The target is a heme-binding protein, or possibly one domain of it. The site of interest is a stretch of short helices and loops, with exposed hydrophobic side chains beside a glycine-rich turn.

Target sequence: MSTTIKTLQLADARRIIAAATKKAEEIKQPMCIAVADAGGNLLAFERMENAWMGSIDISQKKAWTSRAFDIETGQLAAHSQSGGQFFGIHASNDGKVMIFAGGIPIKQDDKVIGSIGVSGGSGEQDHSVAEAGAAAF

The binder is an antibody Fv, starting from these sequences: VH: EVQLVQSGGGLVQPGRSLRLSCTASGFTFDDYAMSWVRQAPGKGLEWVGFIRTKANGGTTEYAASVKGRFTISRDDSKSIAYLQMNSLKTEDTAVYYCTRLPFMFDYWGQGTLVTVSS VL: DVVMTQSPLSLPVTPGEPASISCRSSQSLETEYYTASVDWYLQKPGQSPQLLIYLTSNRASGVPDRFSGSGSGTDFTLKISRVEAEDVGVYYCMQLDKKGRYTFGPGTKVDIK

Predicted structure:
Amino acid sequence: MSTTIKTLQLADARRIIAAATKKAEEIKQPMCIAVADAGGNLLAFERMENAWMGSIDISQKKAWTSRAFDIETGQLAAHSQSGGQFFGIHASNDGKVMIFAGGIPIKQDDKVIGSIGVSGGSGEQDHSVAEAGAAAF
Amino acid sequence: EVQLVQSGGGLVQPGRSLRLSCTASGFTFDDYAMSWVRQAPGKGLEWVGFIRTKANGGTTEYAASVKGRFTISRDDSKSIAYLQMNSLKTEDTAVYYCTRLPFMFDYWGQGTLVTVSS
Amino acid sequence: DVVMTQSPLSLPVTPGEPASISCRSSQSLETEYYTASVDWYLQKPGQSPQLLIYLTSNRASGVPDRFSGSGSGTDFTLKISRVEAEDVGVYYCMQLDKKGRYTFGPGTKVDIK
Repeated sequence: MSTTIKTLQLADARRIIAAATKKAEEIKQPMCIAVADAGGNLLAFERMENAWMGSIDISQKKAWTSRAFDIETGQLAAHSQSGGQFFGIHASNDGKVMIFAGGIPIKQDDKVIGSIGVSGGSGEQDHSVAEAGAAAF
Repeated sequence: EVQLVQSGGGLVQPGRSLRLSCTASGFTFDDYAMSWVRQAPGKGLEWVGFIRTKANGGTTEYAASVKGRFTISRDDSKSIAYLQMNSLKTEDTAVYYCTRLPFMFDYWGQGTLVTVSS
Repeated sequence: DVVMTQSPLSLPVTPGEPASISCRSSQSLETEYYTASVDWYLQKPGQSPQLLIYLTSNRASGVPDRFSGSGSGTDFTLKISRVEAEDVGVYYCMQLDKKGRYTFGPGTKVDIK
């Protein structure tokens, strides 16, 4: 027997990106912002003017990582330090696993239905922009 | 469903050894780190150590109170985690729980009492 | 080394009323790269501990929505919006330290008064 799952739709992703962009503008930090669906696939992406080119890939991988493990990438980082149970996880999945802040799972009714990934500033800035985006769902 | 069934334990004199076993079912054992947590009578929980998956090197970490005396191992072909306890002290008297460790201790065994007494 | 404290250590409650348990760590694990979090476990009388809340605010499967977690830095809170008789037991917070080791709080015993 199969089950059904809920996932973000494009309209949701656009609303999420708009809120994250607004937060990035408020803190004056250009960002790349990616939203992934419940399958971990890219649903929508935005590169703000002057955001680093390297953040294009990183933002998308943060969204993927957050959905792949159903965890904030900052929380995953805490478990991935030397001595931690997941030390070395960043080398898995052909380098897709991002172990620093900016990825957040998006939930409905205690189920993860997608994720946001933000890159372009400090870890604290990336996380705050991701939070603002996730809250707009 | 996920089950962790423990065996071993009992009464043992200080300085002796004992091995606890934890047999897993209901999940792909190879994909999970396993941990041991103990609880002295009337006291709280104390983490003992964990063993990583073989894919993550199969290595172990221990609490300072047991490091050098306790050894955690796993047999993935049998889906069993082990806790080898050497040079036992009266302070090691506790109920020992095996747990599964993705990011937190999500499933716990029934517990096995180890009593270290003269 | 991280020391976890909990307040209160004993919490008599009346069914139907809210309850709140605090957990404090002696050191923050937060860096610019990662955020601190705690997990919460419930040990009912005569039973093994069970996961209640993980990563500060996520309910484990099957946990009623009357349970919620929050906090950051060194200060974390577990709340029960409406205590039921089945909620009696000892509640432990737990944090991963900077060396990848797990430290439990001393426990808070919740009992019906």

Binder residues carry H: for the heavy chain or L: for the light, and are numbered sequentially along each chain. Unprefixed residues belong to the target. All structures and binding changes here are computed predictions, not measurements. Each variant is built on and compared with the reference, the best design so far.

## Variant 1: H:103

In CDR-H3, H:Phe103 rests against Ile71, Leu76, His79 and Phe86. What does H:Phe103→Arg do?

Result: Predicted affinity falls sharply, and the complex has no reliable modelled arrangement. The likely reason is that a charged group would give up water to enter a largely hydrophobic patch. The starting design remains the reference.

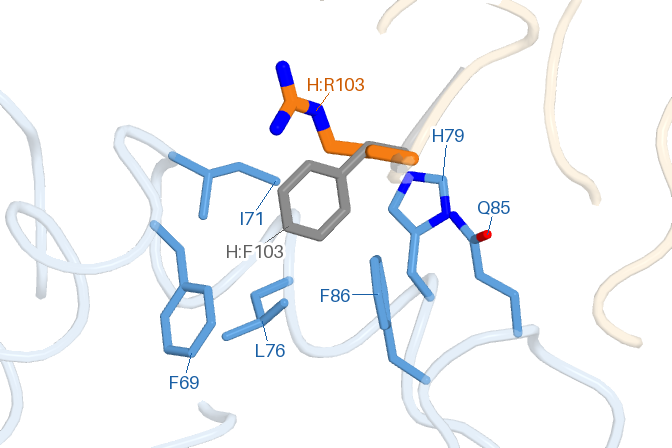
H:Phe103→Arg near Ile71, Leu76, His79 and Phe86, with the old side chain gray, the new one orange and target residues blue. Throughout, dashed lines are the polar contacts of just the one model drawn; only those that persist from model to model count as bonds in the text.

## Variant 2: H:50

H:Phe50, in CDR-H2, lies against Gln85. How does H:Phe50→Asp fare?

Result: This is a large predicted loss, with no dependable placement on the target. A short, charged side chain probably cannot replace the broad surface the ring offers Gln85.

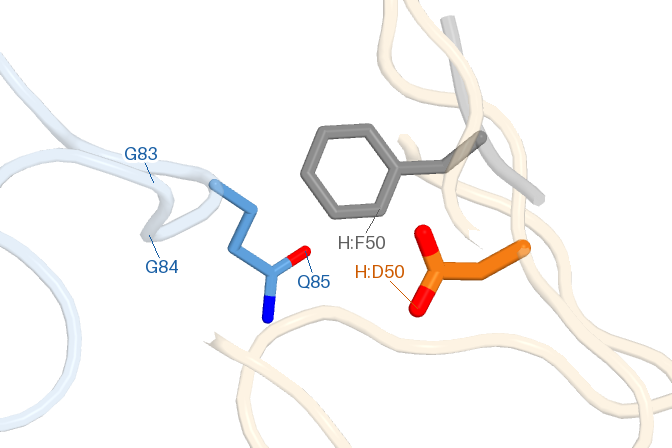
H:Phe50→Asp beside Gly83, Gly84 and Gln85.

## Variant 3: H:56 and L:96

H:Asn56 in CDR-H2 only grazes Gln85 and Phe86, while L:Leu96 in CDR-L3 contacts His79. What follows from H:Asn56→Phe with L:Leu96→Ile?

Result: The variant is predicted to bind more tightly and becomes the reference. H:Phe56 settles against Phe86 and Ile89, and L:Ile96 touches Ala78 as well as His79. Both plausibly bury more nonpolar surface, though their shares cannot be separated.

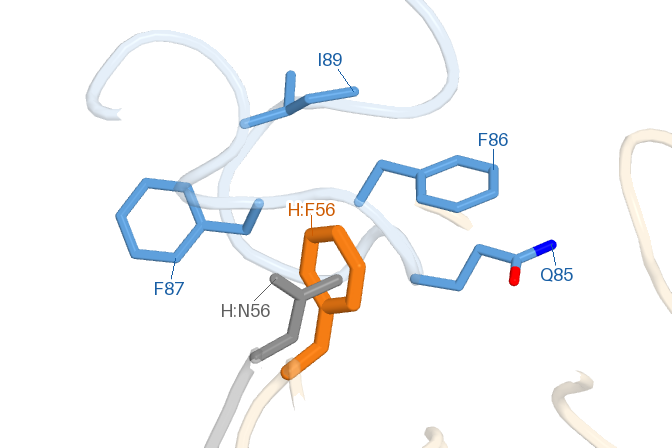
H:Asn56→Phe with Gln85, Phe86, Phe87 and Ile89.

## Variant 4: H:50

In this reference, H:Phe50 covers Gly84 and Gln85. What happens with H:Phe50→Leu?

Result: Computed binding goes down, and the binder's position becomes uncertain. Hydrophobicity alone seems insufficient, perhaps because a flat ring fits the turn better than a smaller, branched chain. H:Phe50 stays.

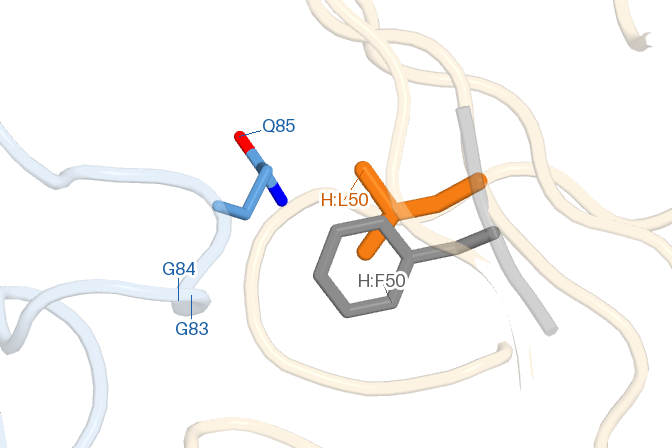
H:Phe50→Leu next to Gly83, Gly84 and Gln85.

## Variant 5: L:32 and L:37

In CDR-L1, L:Glu32 brushes Phe100, Ala101, Ser122 and Gly123, and L:Ser37 brushes Gln75. What comes of L:Glu32→Ala plus L:Ser37→Thr?

Result: Predicted affinity is essentially unchanged, so the reference stands. L:Ala32 skims Ala101 and Gly123, and L:Thr37 leans on Gln75, while L:Thr35 loses contact with His127. These small shifts may offset each other.

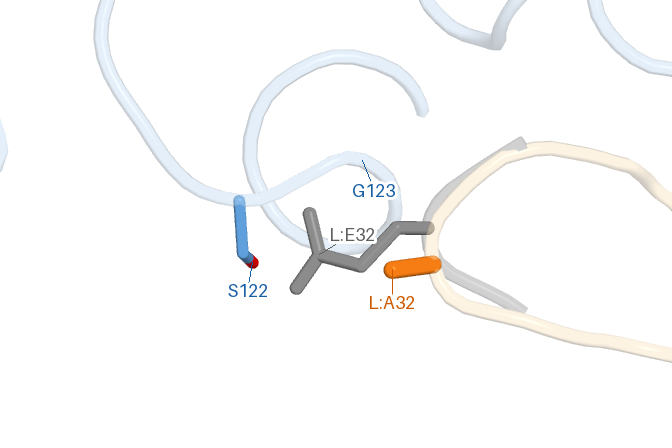
L:Glu32→Ala near Ser122 and Gly123.

## Variant 6: H:103 and L:99

H:Phe103 sits against Ile71, Leu76, His79 and Phe86, while L:Lys99 in CDR-L3 hardly reaches Ser82, Gly83 and Gly84. What is the effect of H:Phe103→Leu with L:Lys99→Ser?

Result: Computed binding holds about level, and neither substitution is kept. H:Leu103 retains all those neighbors but Leu76, and L:Ser99 is as peripheral as the lysine. The patch apparently tolerates an aliphatic side chain, at least in this pairing.

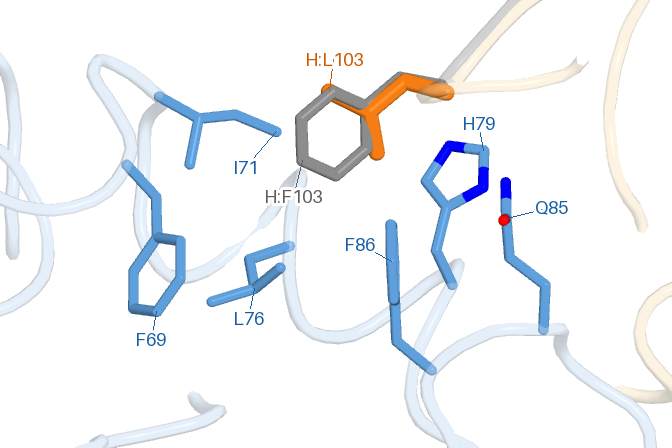
H:Phe103→Leu among Ile71, Leu76, His79 and Phe86.

## Variant 7: H:56 and L:35

H:Phe56 contacts Phe86 and Ile89. In CDR-L1, L:Thr35 touches His127 and shares a backbone hydrogen bond with Gly74. Where do H:Phe56→Asn and L:Thr35→Val lead?

Result: The pair is expected to reduce affinity and is set aside. No trustworthy structure emerges. Removing the ring could cost hydrophobic contact, and valine lacks threonine's hydroxyl, but either substitution might be responsible.

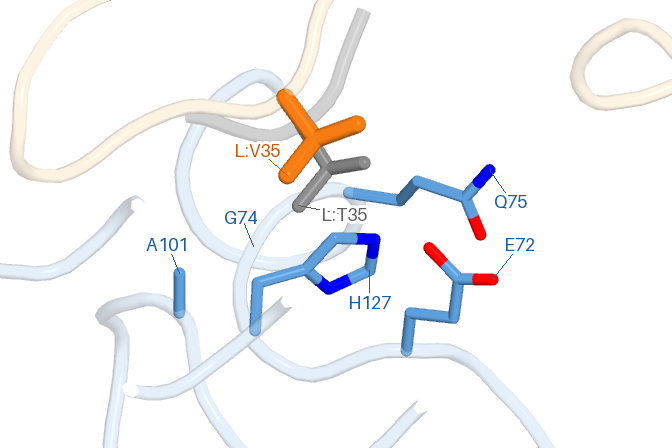
L:Thr35→Val with Gly74, Gln75, Ala101 and His127.

## Variant 8: L:36

L:Ala36, in CDR-L1, has no consistent contact with the target. Does L:Ala36→Pro matter?

Result: Predicted affinity rises, making this the reference. Proline makes no regular contact either, but nearby L:Tyr34 gains a hydrogen bond to Gln81 and loses contact with Ala78. Because proline restricts the backbone, it may hold the loop in a useful shape.

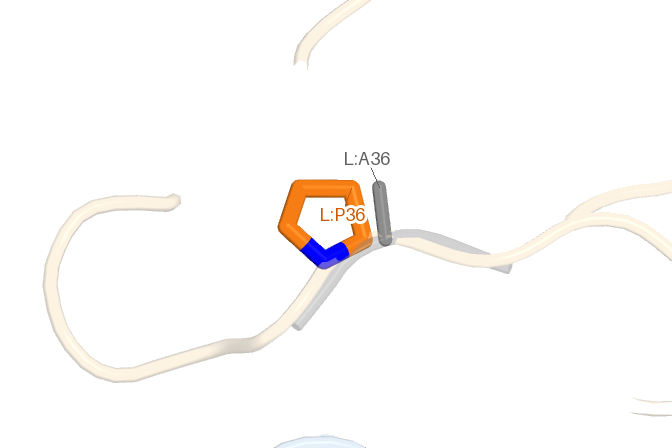
L:Ala36→Pro, with no target residue close enough to be drawn.

## Variant 9: H:50

H:Phe50 still lies over Gly84 and Gln85. What about H:Phe50→Gly?

Result: Computed binding drops steeply, leaving no convincing model of the complex. Glycine probably opens a gap and loosens the backbone. With aspartate and leucine, this suggests the ring's size and shape matter, and the reference keeps it.

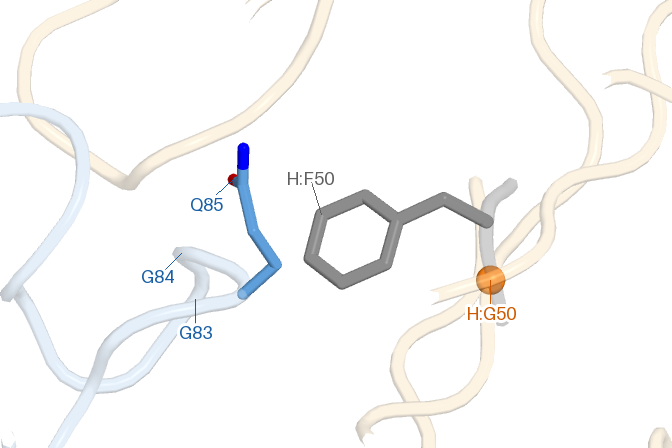
H:Phe50→Gly beside Gly83, Gly84 and Gln85.

## Variant 10: H:56

H:Phe56 spans Phe86 and Ile89. How does H:Phe56→Leu compare?

Result: It is predicted to bind more weakly and is not kept. Leucine touches Phe86 but no longer Ile89, and a salt bridge gained between L:Arg59 and Asp110 does not compensate. This lone substitution suggests that the ring's longer reach is useful.

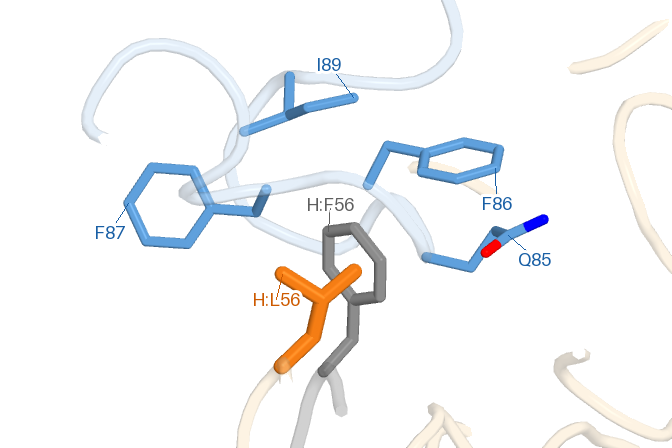
H:Phe56→Leu with Gln85, Phe86, Phe87 and Ile89.

## Variant 11: H:102, H:103 and L:98

In CDR-H3, H:Pro102 hydrogen-bonds to Gln85 through its backbone, and H:Phe103 meets Ile71, Leu76, His79 and Phe86. L:Lys98 in CDR-L3 grazes Gln81 and Ser82. What do H:Pro102→Lys, H:Phe103→Tyr and L:Lys98→Leu do together?

Result: The trio is expected to enhance affinity and becomes the reference. H:Lys102 preserves the backbone bond. H:Tyr103 loses Leu76 but keeps its other neighbors and hydrogen-bonds to the backbone of Phe69, while L:Leu98 rests on Ala78. Elsewhere, L:Glu32 gains contact with Ser122, and H:Leu101 loses its backbone bond to Gln85. The new hydroxyl and added nonpolar contact may both help, but no substitution can be credited alone.

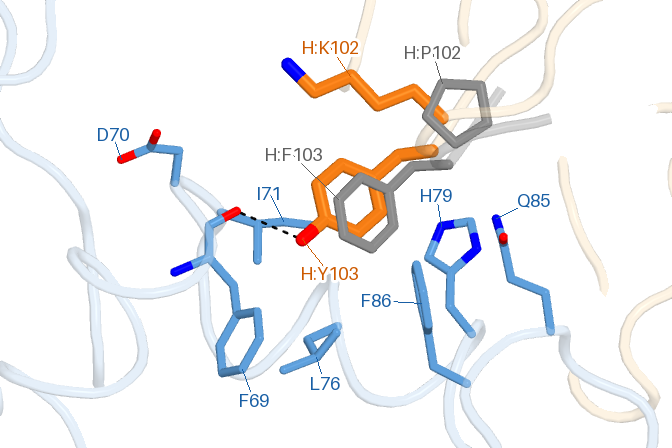
H:Phe103→Tyr and H:Pro102→Lys near Phe69, Ile71, His79, Gln85 and Phe86.

## Variant 12: L:101

L:Arg101, in CDR-L3, makes no lasting contact with the target. What does L:Arg101→Lys bring?

Result: There is no clear predicted change, and the reference stays. Lysine keeps the positive charge and likewise has no steady partner, which probably leaves the interface much as it was.

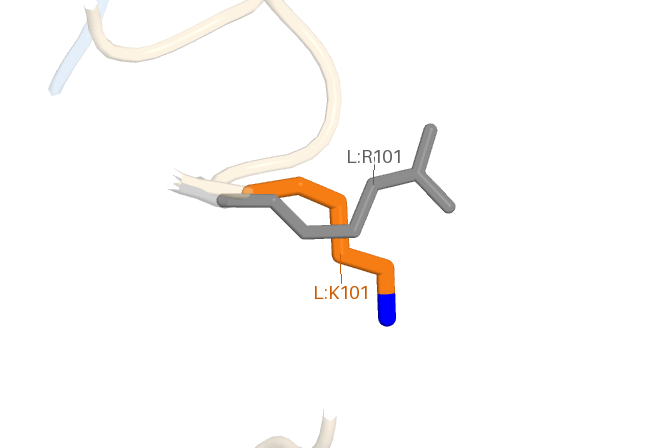
L:Arg101→Lys, with no target residue near enough to show.

## Variant 13: H:52, L:35 and L:100

H:Arg52 in CDR-H2 hydrogen-bonds to the backbone of Gly83 and Gly84 and lies against Gln85. L:Thr35 touches Gly74 and bonds to it backbone to backbone, and L:Gly100 in CDR-L3 skims Gly83 and Gly84. What happens with H:Arg52→His, L:Thr35→Gln and L:Gly100→Tyr?

Result: The predicted loss is large, with no credible bound arrangement, and all three are dropped. Histidine may be too short to replace arginine's bonds, tyrosine may crowd the turn, and glutamine may disturb CDR-L1. The cause cannot be isolated.

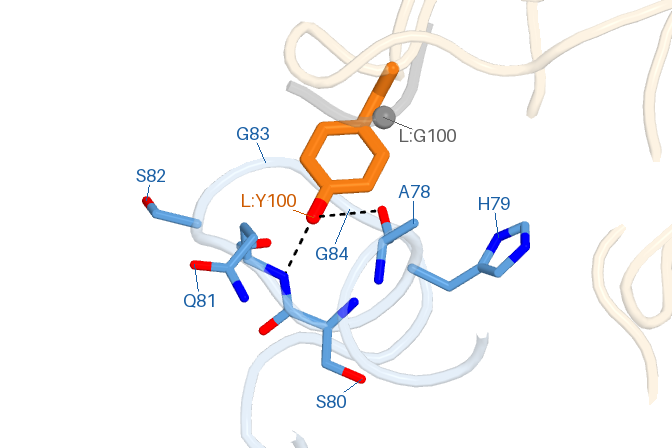
L:Gly100→Tyr beside the target stretch from Ala78 to Gly84.

## Variant 14: L:30

L:Glu30, in CDR-L1, has no regular partner on the target. What is the effect of L:Glu30→Ser?

Result: This is a predicted gain, and the serine is kept. It has no steady contact itself, but L:Thr31 now hydrogen-bonds to Glu124 and L:Tyr33 gains contact with Ala77 and Ile99, while H:Phe50 loses Gly84. Removing a negative charge may ease the loop's approach to Glu124, although the contacts do not establish this.

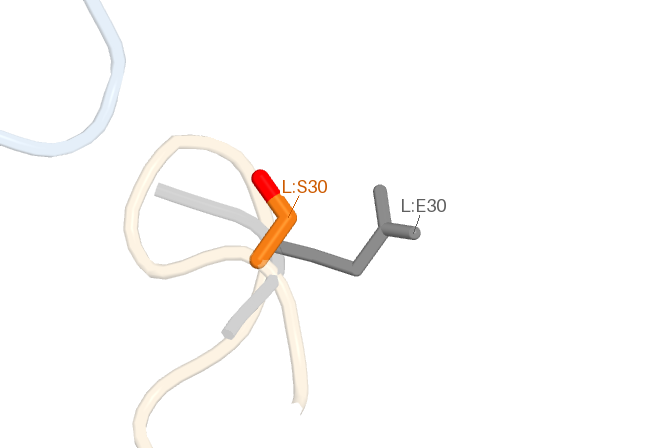
L:Glu30→Ser, with no target residue within drawing range.

## The best design

Variant 14 is the best overall, predicted to bind far more tightly than the start, with a confidently modelled interface. It carries H:Asn56→Phe, H:Pro102→Lys, H:Phe103→Tyr, L:Glu30→Ser, L:Ala36→Pro, L:Leu96→Ile and L:Lys98→Leu.

Final sequences: VH: EVQLVQSGGGLVQPGRSLRLSCTASGFTFDDYAMSWVRQAPGKGLEWVGFIRTKAFGGTTEYAASVKGRFTISRDDSKSIAYLQMNSLKTEDTAVYYCTRLKYMFDYWGQGTLVTVSS VL: DVVMTQSPLSLPVTPGEPASISCRSSQSLSTEYYTPSVDWYLQKPGQSPQLLIYLTSNRASGVPDRFSGSGSGTDFTLKISRVEAEDVGVYYCMQIDLKGRYTFGPGTKVDIK

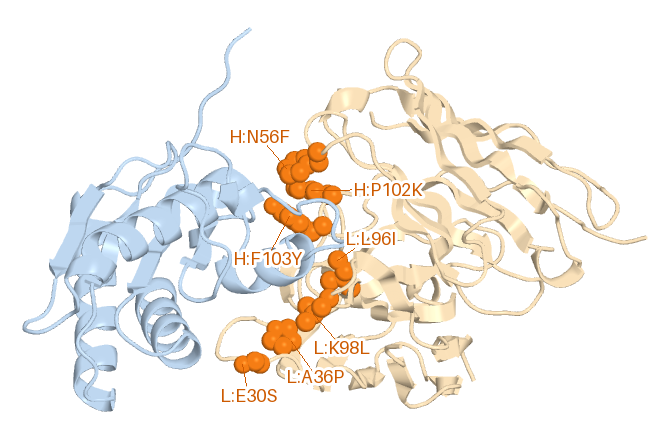
The whole final complex, with the target pale blue, the binder pale orange and side chains that differ from the start as orange spheres.

## What this target wants

The predictions favor aromatic rings at three heavy-chain positions: H:Phe50 against Gln85, H:Phe56 across Phe86 and Ile89, and H:103 against Ile71, His79 and Phe86. At H:103, leucine appears tolerated, while the best design uses tyrosine, which also bonds to the Phe69 backbone. The favored design also keeps H:Arg52 bonded to the glycine turn and the H:102 backbone bonded to Gln85.

On the light chain, the predictions favor proline at L:36 and serine at L:30, probably to support the loop in which L:Thr31, L:Tyr33, L:Tyr34 and L:Thr35 meet the target. Nonpolar L:Ile96 and L:Leu98 cover Ala78, though each arrived with other substitutions.

The predictions argue against arginine at H:103 and smaller side chains at H:50 or H:56. Replacing H:Arg52, L:Thr35 or L:Gly100 also calls for caution, although those predicted losses come only from combined substitutions.